Mutations in a minibinder designed against an AdoMet activation domain

The target, an AdoMet activation domain-containing protein from Bacillota, has the sequence: MEKIVLNPIKIAYEINEMEVFKDFHTDSKTYKTIIEIIENTGEMIKSRAILKWCNVEKVEQGCVTLMGQTFVSKLLFDKLRQTEKVFINIVTAGDELDAVKGKYPASVVDILKYAILMETRNEVKKYVSEIFGYKDIAELCPGSLPDWPVENNRILFEIINNVGEIGVTLKKDCFMTPLNTVSGILYHGDKDYINCNLCEKISCIGRKKPFNKIEYLRIFS

The starting design, an 84-residue minibinder, has the sequence: MTLEEVEKALENVKEDKGPKLTESEKKELLSALEKYKKKAMESMPNDAVSLVQVGIVLIEDNEVENAKTIKRALRKILKRLKKI

Backbone model:
Amino acid sequence: MEKIVLNPIKIAYEINEMEVFKDFHTDSKTYKTIIEIIENTGEMIKSRAILKWCNVEKVEQGCVTLMGQTFVSKLLFDKLRQTEKVFINIVTAGDELDAVKGKYPASVVDILKYAILMETRNEVKKYVSEIFGYKDIAELCPGSLPDWPVENNRILFEIINNVGEIGVTLKKDCFMTPLNTVSGILYHGDKDYINCNLCEKISCIGRKKPFNKIEYLRIFS
Amino acid sequence: MTLEEVEKALENVKEDKGPKLTESEKKELLSALEKYKKKAMESMPNDAVSLVQVGIVLIEDNEVENAKTIKRALRKILKRLKKI
Repeated sequence: MEKIVLNPIKIAYEINEMEVFKDFHTDSKTYKTIIEIIENTGEMIKSRAILKWCNVEKVEQGCVTLMGQTFVSKLLFDKLRQTEKVFINIVTAGDELDAVKGKYPASVVDILKYAILMETRNEVKKYVSEIFGYKDIAELCPGSLPDWPVENNRILFEIINNVGEIGVTLKKDCFMTPLNTVSGILYHGDKDYINCNLCEKISCIGRKKPFNKIEYLRIFS
Repeated sequence: MTLEEVEKALENVKEDKGPKLTESEKKELLSALEKYKKKAMESMPNDAVSLVQVGIVLIEDNEVENAKTIKRALRKILKRLKKI
């Protein structure tokens, strides 16, 4: 069983280091409000993720099978052509900050939650990068490829099972709650195709690591 | 799905170190972003909706930036939206 729960994920709350806010002027009303929110309520933020390490099966062209579940997508198949193992992940910034809407403008609280989600995704990618042994981790999300729509979130949730333990639910329309939640497949990026031997090394690294290394990674929970 | 209306609205912004967005430029950008947001809520991943909202707030509440700086920030947002 290669399911991994990261709860909580620690995020640095330095607003000037968050990617979303680097282009905001420090005198703007929004920037000042976000500083105030972080200073007063930053301890409420509980970023979380669930990951599952999966073998990739390509039984026929245009189909990708993970853990006995099949995705029909030519674009997904093409992106994963040379990949033997991936992580499925679901990552959330949570909704604990919704409690301060009303004291602070709802729209500003929501963009802070998005900024935290982006930083959380980066921490998850760093975690996966260490397991794969490669720095460049790419991501594919249902809804971001024309032939792999958001309905495929249902299959991702079936593979991981019990995603509700990190406070994430799948709605009837296959969108996720809370809003600041992402799902997808993490794999080593296309830069590795320039060096064909790296694909073989990723396979070897993955085969050597799975059983004991998971115990060391529990320190995030 | 296309971001053409947002790109056109952004190209119409005059790059000048001095002035803020005109009310016409602001209105056109917000109208285009709100239309895209509605469409994104129908079919795009959760984070596309949130990223569009960041763009909207940047335009509405950034009173101290000049138009050139706002245009540059929105180009970064559009680049990220194209990858989603």

The site includes nonpolar target side chains (V20, F24, I111, Y114), charged ones (E19, K22, D23, R121) and loops around G143 and M176. The binder's third helix lies across the nonpolar patch, while its fourth faces the target's E19 and D23. All structures and binding effects here are model predictions, and experiments might show otherwise. Each mutation is made on the best design so far, called the working design.

Trial 1. R80→F changes a fourth-helix arginine that forms a salt bridge with the target's E19 but lies near its like-charged R121. The predicted outcome for binding is a large decline. No reliable bound arrangement emerges. Phenylalanine removes both the repulsion and the salt bridge, and the bridge probably matters more.

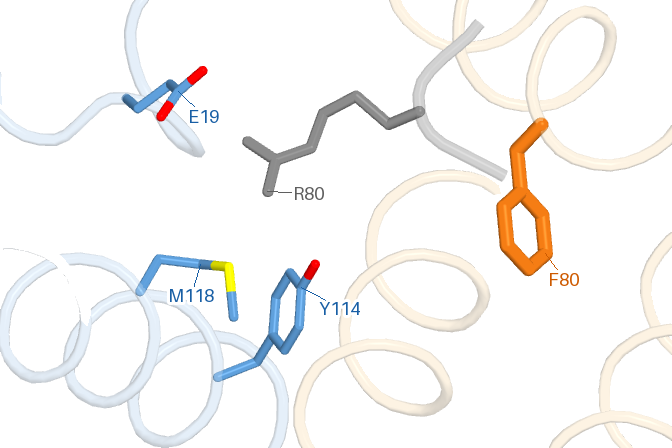
R80→F overlaid on the earlier pose near target E19, Y114 and M118, with the old side chain gray, the new one orange and target residues blue. Each close-up shows one of several predicted models, with close polar atoms joined by dashes; a bond that most other predictions lack is treated as absent in the text.

Trial 2. M44→S shortens a loop residue that only grazes the target's V150 and F175. In this binder, the mutation is predicted to reduce binding sharply. The complex can no longer be modelled with confidence. Such faint contacts do not explain the loss, though a long side chain may help support the loop.

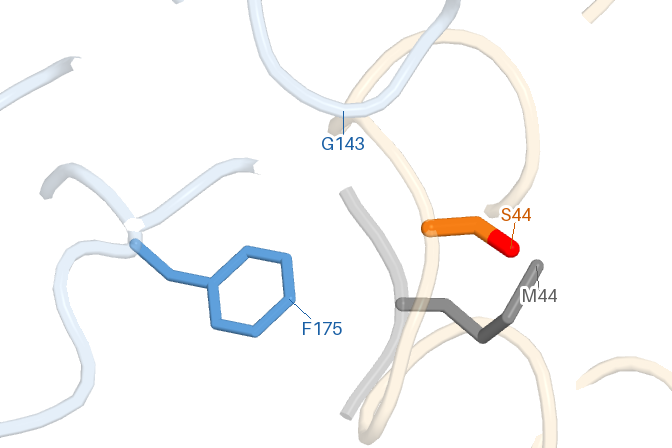
M44→S beside target G143 and F175.

Trial 3. K76→R replaces a fourth-helix lysine that is salt-bridged to the target's D23. Introduced into the binder, it gives an improved predicted affinity. Arginine pairs with E19 as well as D23, and the binder's D61 gains hydrogen bonds to the target backbone at K29 and T30. The broad guanidinium group probably suits this acidic patch better than lysine's amine. K76→R enters the working design.

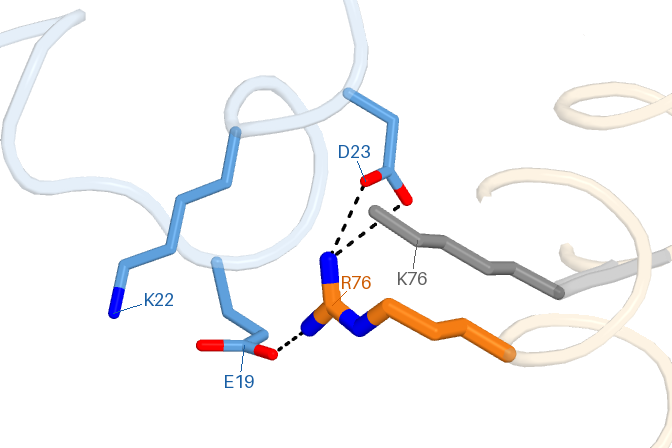
K76→R among target E19, K22 and D23.

Trial 4. L58→K alters a third-helix leucine resting against the target's D23 and F24. Here the prediction is that binding is down steeply. Lysine still touches F24 and hydrogen-bonds to the D23 backbone, but the binder's D61 loses its hold on the target's K29 and T30. A charge beside the aromatic ring seems a poor substitute for leucine's nonpolar bulk.

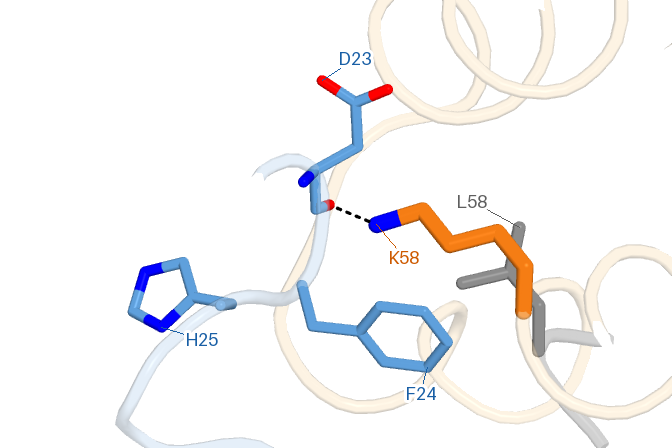
L58→K near target D23, F24 and H25.

Trial 5. D47→Q neutralizes a third-helix aspartate that lies against the target's Y114 and forms a salt bridge with its R121. Predicted binding suffers badly. The model finds no dependable placement for the binder. Glutamine can hydrogen-bond but cannot balance the arginine's charge, which suggests that this ion pair anchors the helix.

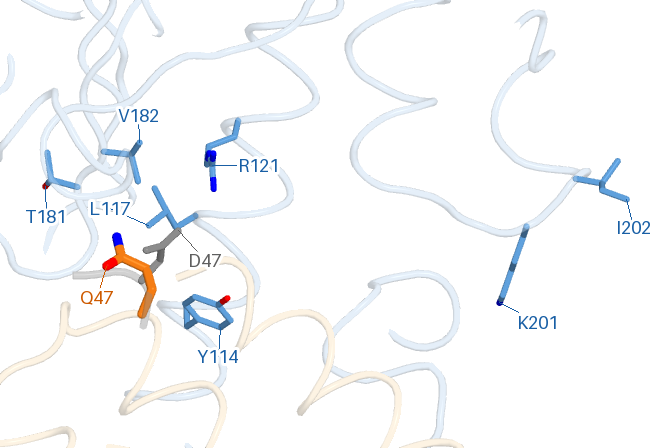
D47→Q with target residues including Y114, R121 and V182.

Trial 6. R76→F puts an aromatic ring where the binder's arginine pairs with the target's E19 and D23. Versus the working design, the variant is expected to bind far worse. Its position on the target becomes uncertain, presumably because phenylalanine offers the carboxylates neither a positive charge nor a hydrogen-bond donor.

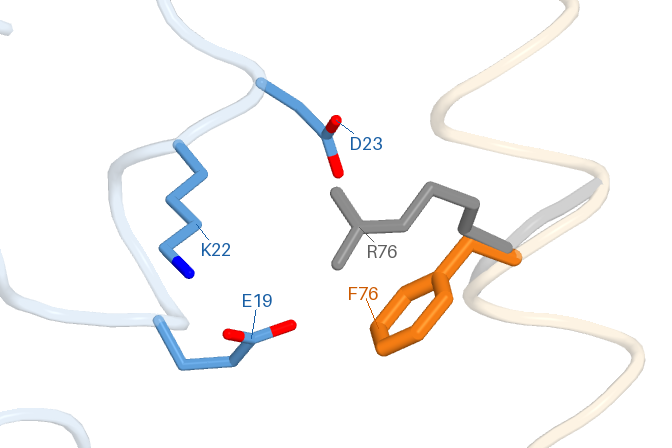
R76→F overlaid on the earlier pose beside target E19, K22 and D23.

Trial 7. Q53→V changes a third-helix glutamine that leans on the target's I111. The computed outcome for binding is a decline. Valine touches both S107 and I111, but the binder shifts, parting its V54 from the target's Y114 and its V64 from the target's S28. The local gain in packing apparently comes at the expense of the wider fit.

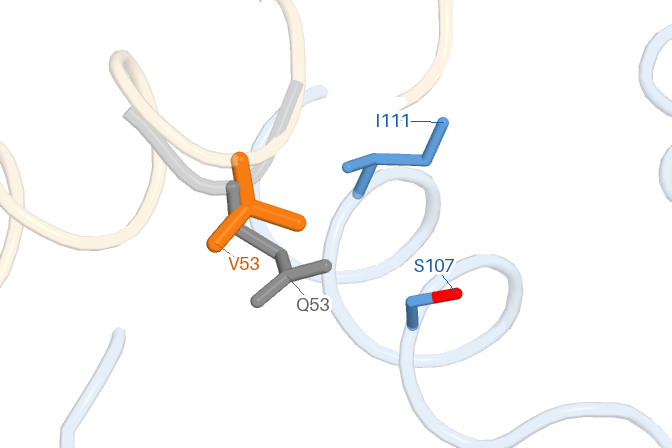
Q53→V next to target S107 and I111.

Trial 8. M44→K places a charge at the loop position where methionine now just brushes the target's F175. In this binder, the mutation boosts predicted binding. Lysine itself only skims G143 and V150. However, the binder's N46 trades packing on the target's L179 for F175 and M176, and its V49 also reaches F175. The benefit is probably indirect, with a long side chain seating the neighboring residues in a way serine may not. M44→K joins K76→R in the working design.

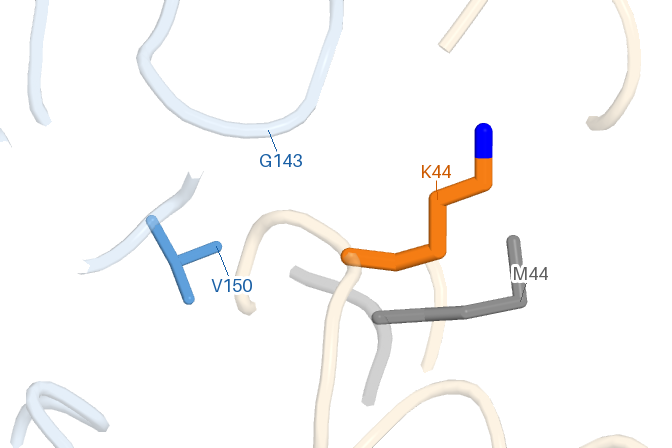
M44→K near target G143 and V150.

Trial 9. K83→S trims a fourth-helix lysine that has no lasting contact with the target. The modelled affinity is essentially conserved. Serine is equally detached, which likely explains the tolerance, although the binder's R80 now sits near the target's like-charged R121. The working design retains lysine.

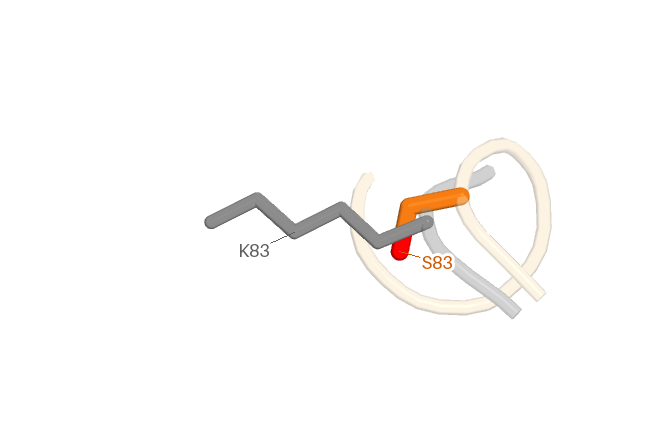
K83→S, with no target residue close enough to be drawn.

Trial 10. P45→N replaces the loop proline lying on the target's G143 and S144. The prediction is that binding is down. Asparagine makes no stable contact. The binder's K44 and N46 find new partners, but its N46, D47 and V49 lose the target's M176, V182 and F175, respectively. Proline's rigid ring probably both fits the target loop and positions the start of the third helix.

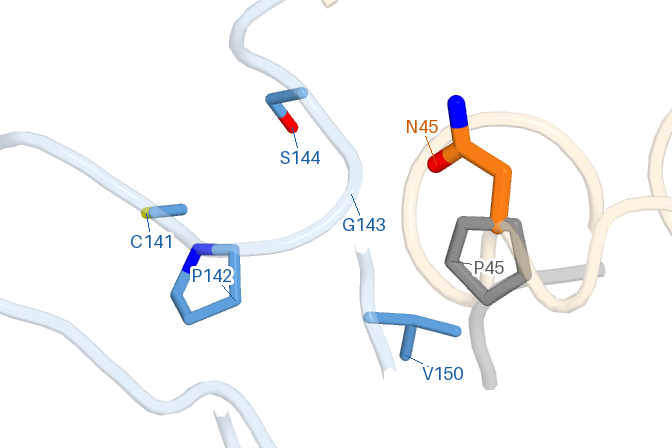
P45→N against the target loop from C141 to S144, with V150.

Trial 11. I84→Q makes a polar residue of the binder's C-terminal isoleucine, which is in marginal contact with the target's S144. Predicted binding suffers. Glutamine is just as peripheral, yet the binder's N46 exchanges the target's F175 and M176 for L179, and its D47 leaves V182. The effect appears indirect, and the contacts at position 84 do not account for it.

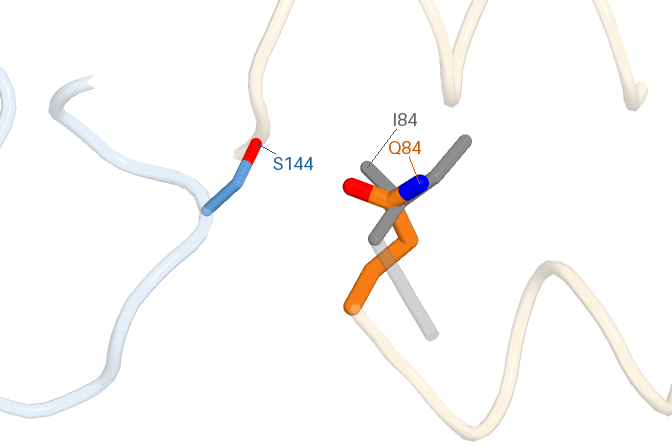
I84→Q near target S144, with the old binder overlaid on the new pose.

Trial 12. E65→R reverses the charge of a loop glutamate that rests on the target's H25. Versus the working design, the variant is predicted to bind about equally well. Arginine keeps that contact and adds a hydrogen bond to the D23 backbone, so charge seems unimportant here. The mutation is not carried forward.

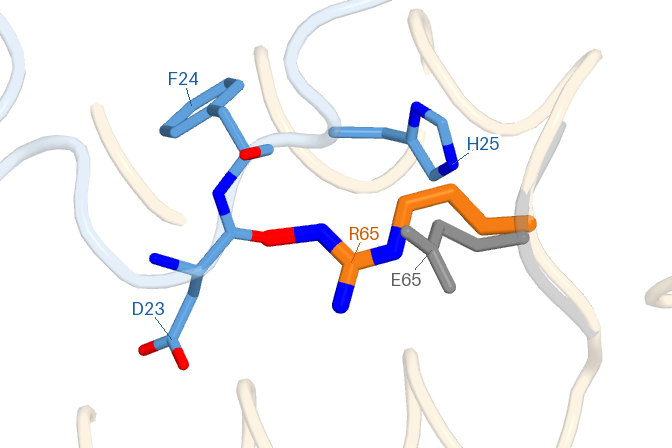
E65→R beside target D23, F24 and H25.

Trial 13. E65→A cuts the same side chain, lying against the target's H25, back to a methyl group. The expected outcome for binding is no appreciable change. Alanine has no persistent target contact, implying that packing on H25 from this position contributes little. Glutamate stays in the working design.

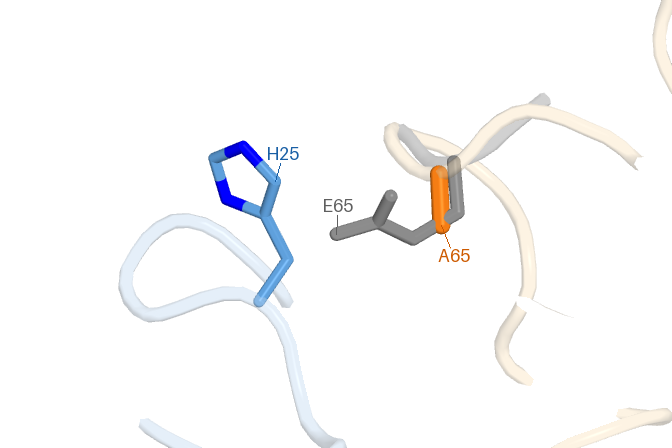
E65→A near target H25.

Trial 14. R76→E reverses the charge of the binder's arginine, which in the current model pairs with the target's D23 and lies near its like-charged K22. In this binder, the mutation greatly reduces predicted binding. No trustworthy complex is obtained. Any attraction to K22 is probably outweighed by repulsion from E19 and D23, consistent with a need for positive charge here.

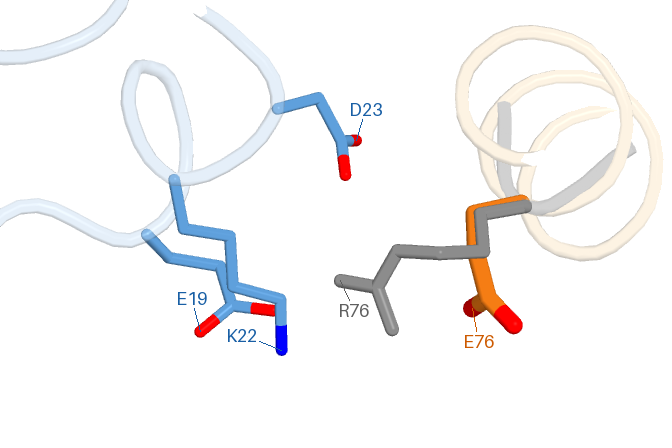
R76→E overlaid on the earlier pose among target E19, K22 and D23.

Trial 15. V54→M lengthens a third-helix valine nestled among the target's V20, F24, I111 and Y114. The resulting predicted affinity is severely compromised. Methionine retains only I111 and Y114, and the binder moves. Its Q53 leaves the target's I111, its V57 leaves F24, and its D61 loses the hydrogen bond to the T30 backbone. The pocket seems too tight for the longer side chain.

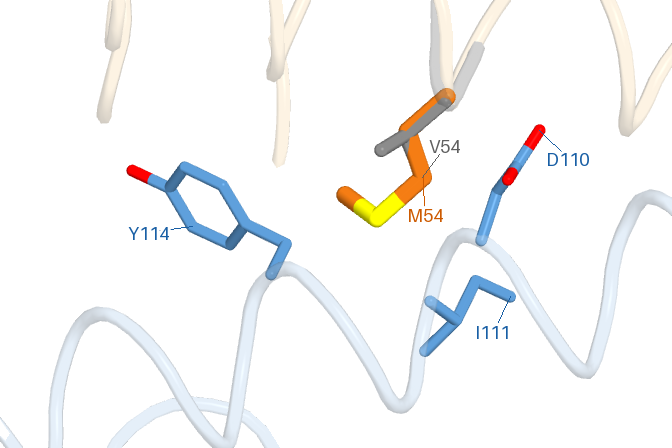
V54→M near target D110, I111 and Y114, with the old binder overlaid on the new pose.

Trial 16. E65→Q swaps the loop carboxylate beside the target's H25 for an amide. Here the prediction is that binding is roughly flat. Glutamine touches F24 and H25 and hydrogen-bonds to the D23 backbone. As with arginine, the added contacts bring no evident benefit, perhaps because they lie at the exposed rim. The working design is unchanged.

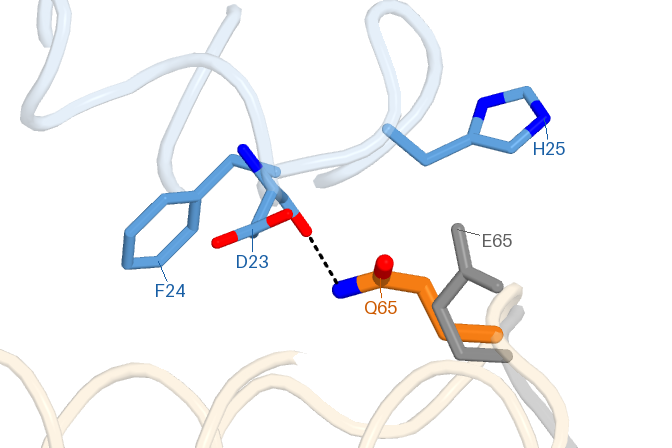
E65→Q beside target D23, F24 and H25.

The best design overall carries M44→K + K76→R and is predicted to bind far better than the starting design, with a confidently modelled interface. Its sequence is: MTLEEVEKALENVKEDKGPKLTESEKKELLSALEKYKKKAMESKPNDAVSLVQVGIVLIEDNEVENAKTIKRALRRILKRLKKI

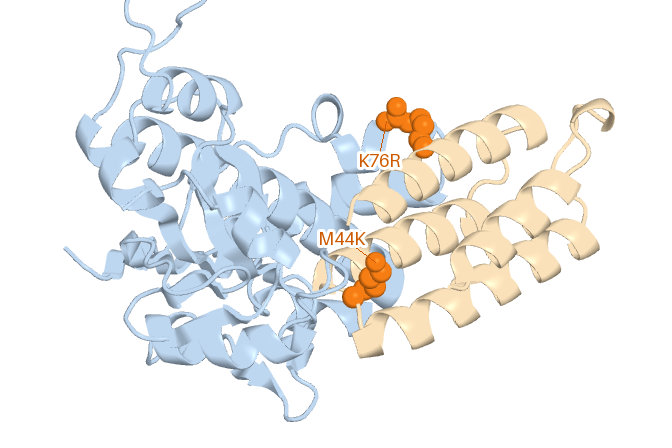
The final complex, with the target pale blue, the binder pale orange and the side chains that differ from the start as orange spheres.

For this target, the predictions favor a nonpolar helical face flanked by complementary charges. At the center, the binder needs a compact valine at 54, among the target's V20, F24, I111 and Y114, and a leucine at 58 against F24. Its L51 and V57 extend this face and its D61 hydrogen-bonds to the target's T30, though these were not varied. Around the center, the predictions favor aspartate at 47 for the target's R121, arginine at 80 for E19, and a positive residue at 76 for D23, preferably arginine.

Near the target's G143 and F175, the preferred binder loop has proline at 45 and a long side chain at 44, with lysine ahead of methionine. Q53 and I84 are best retained, whereas binder positions 65 and 83 tolerate the substitutions tried. The changes to avoid are neutralizing or reversing the salt-bridging charges, lengthening the side chain at 54, charging position 58, shrinking position 44 and giving up the loop proline.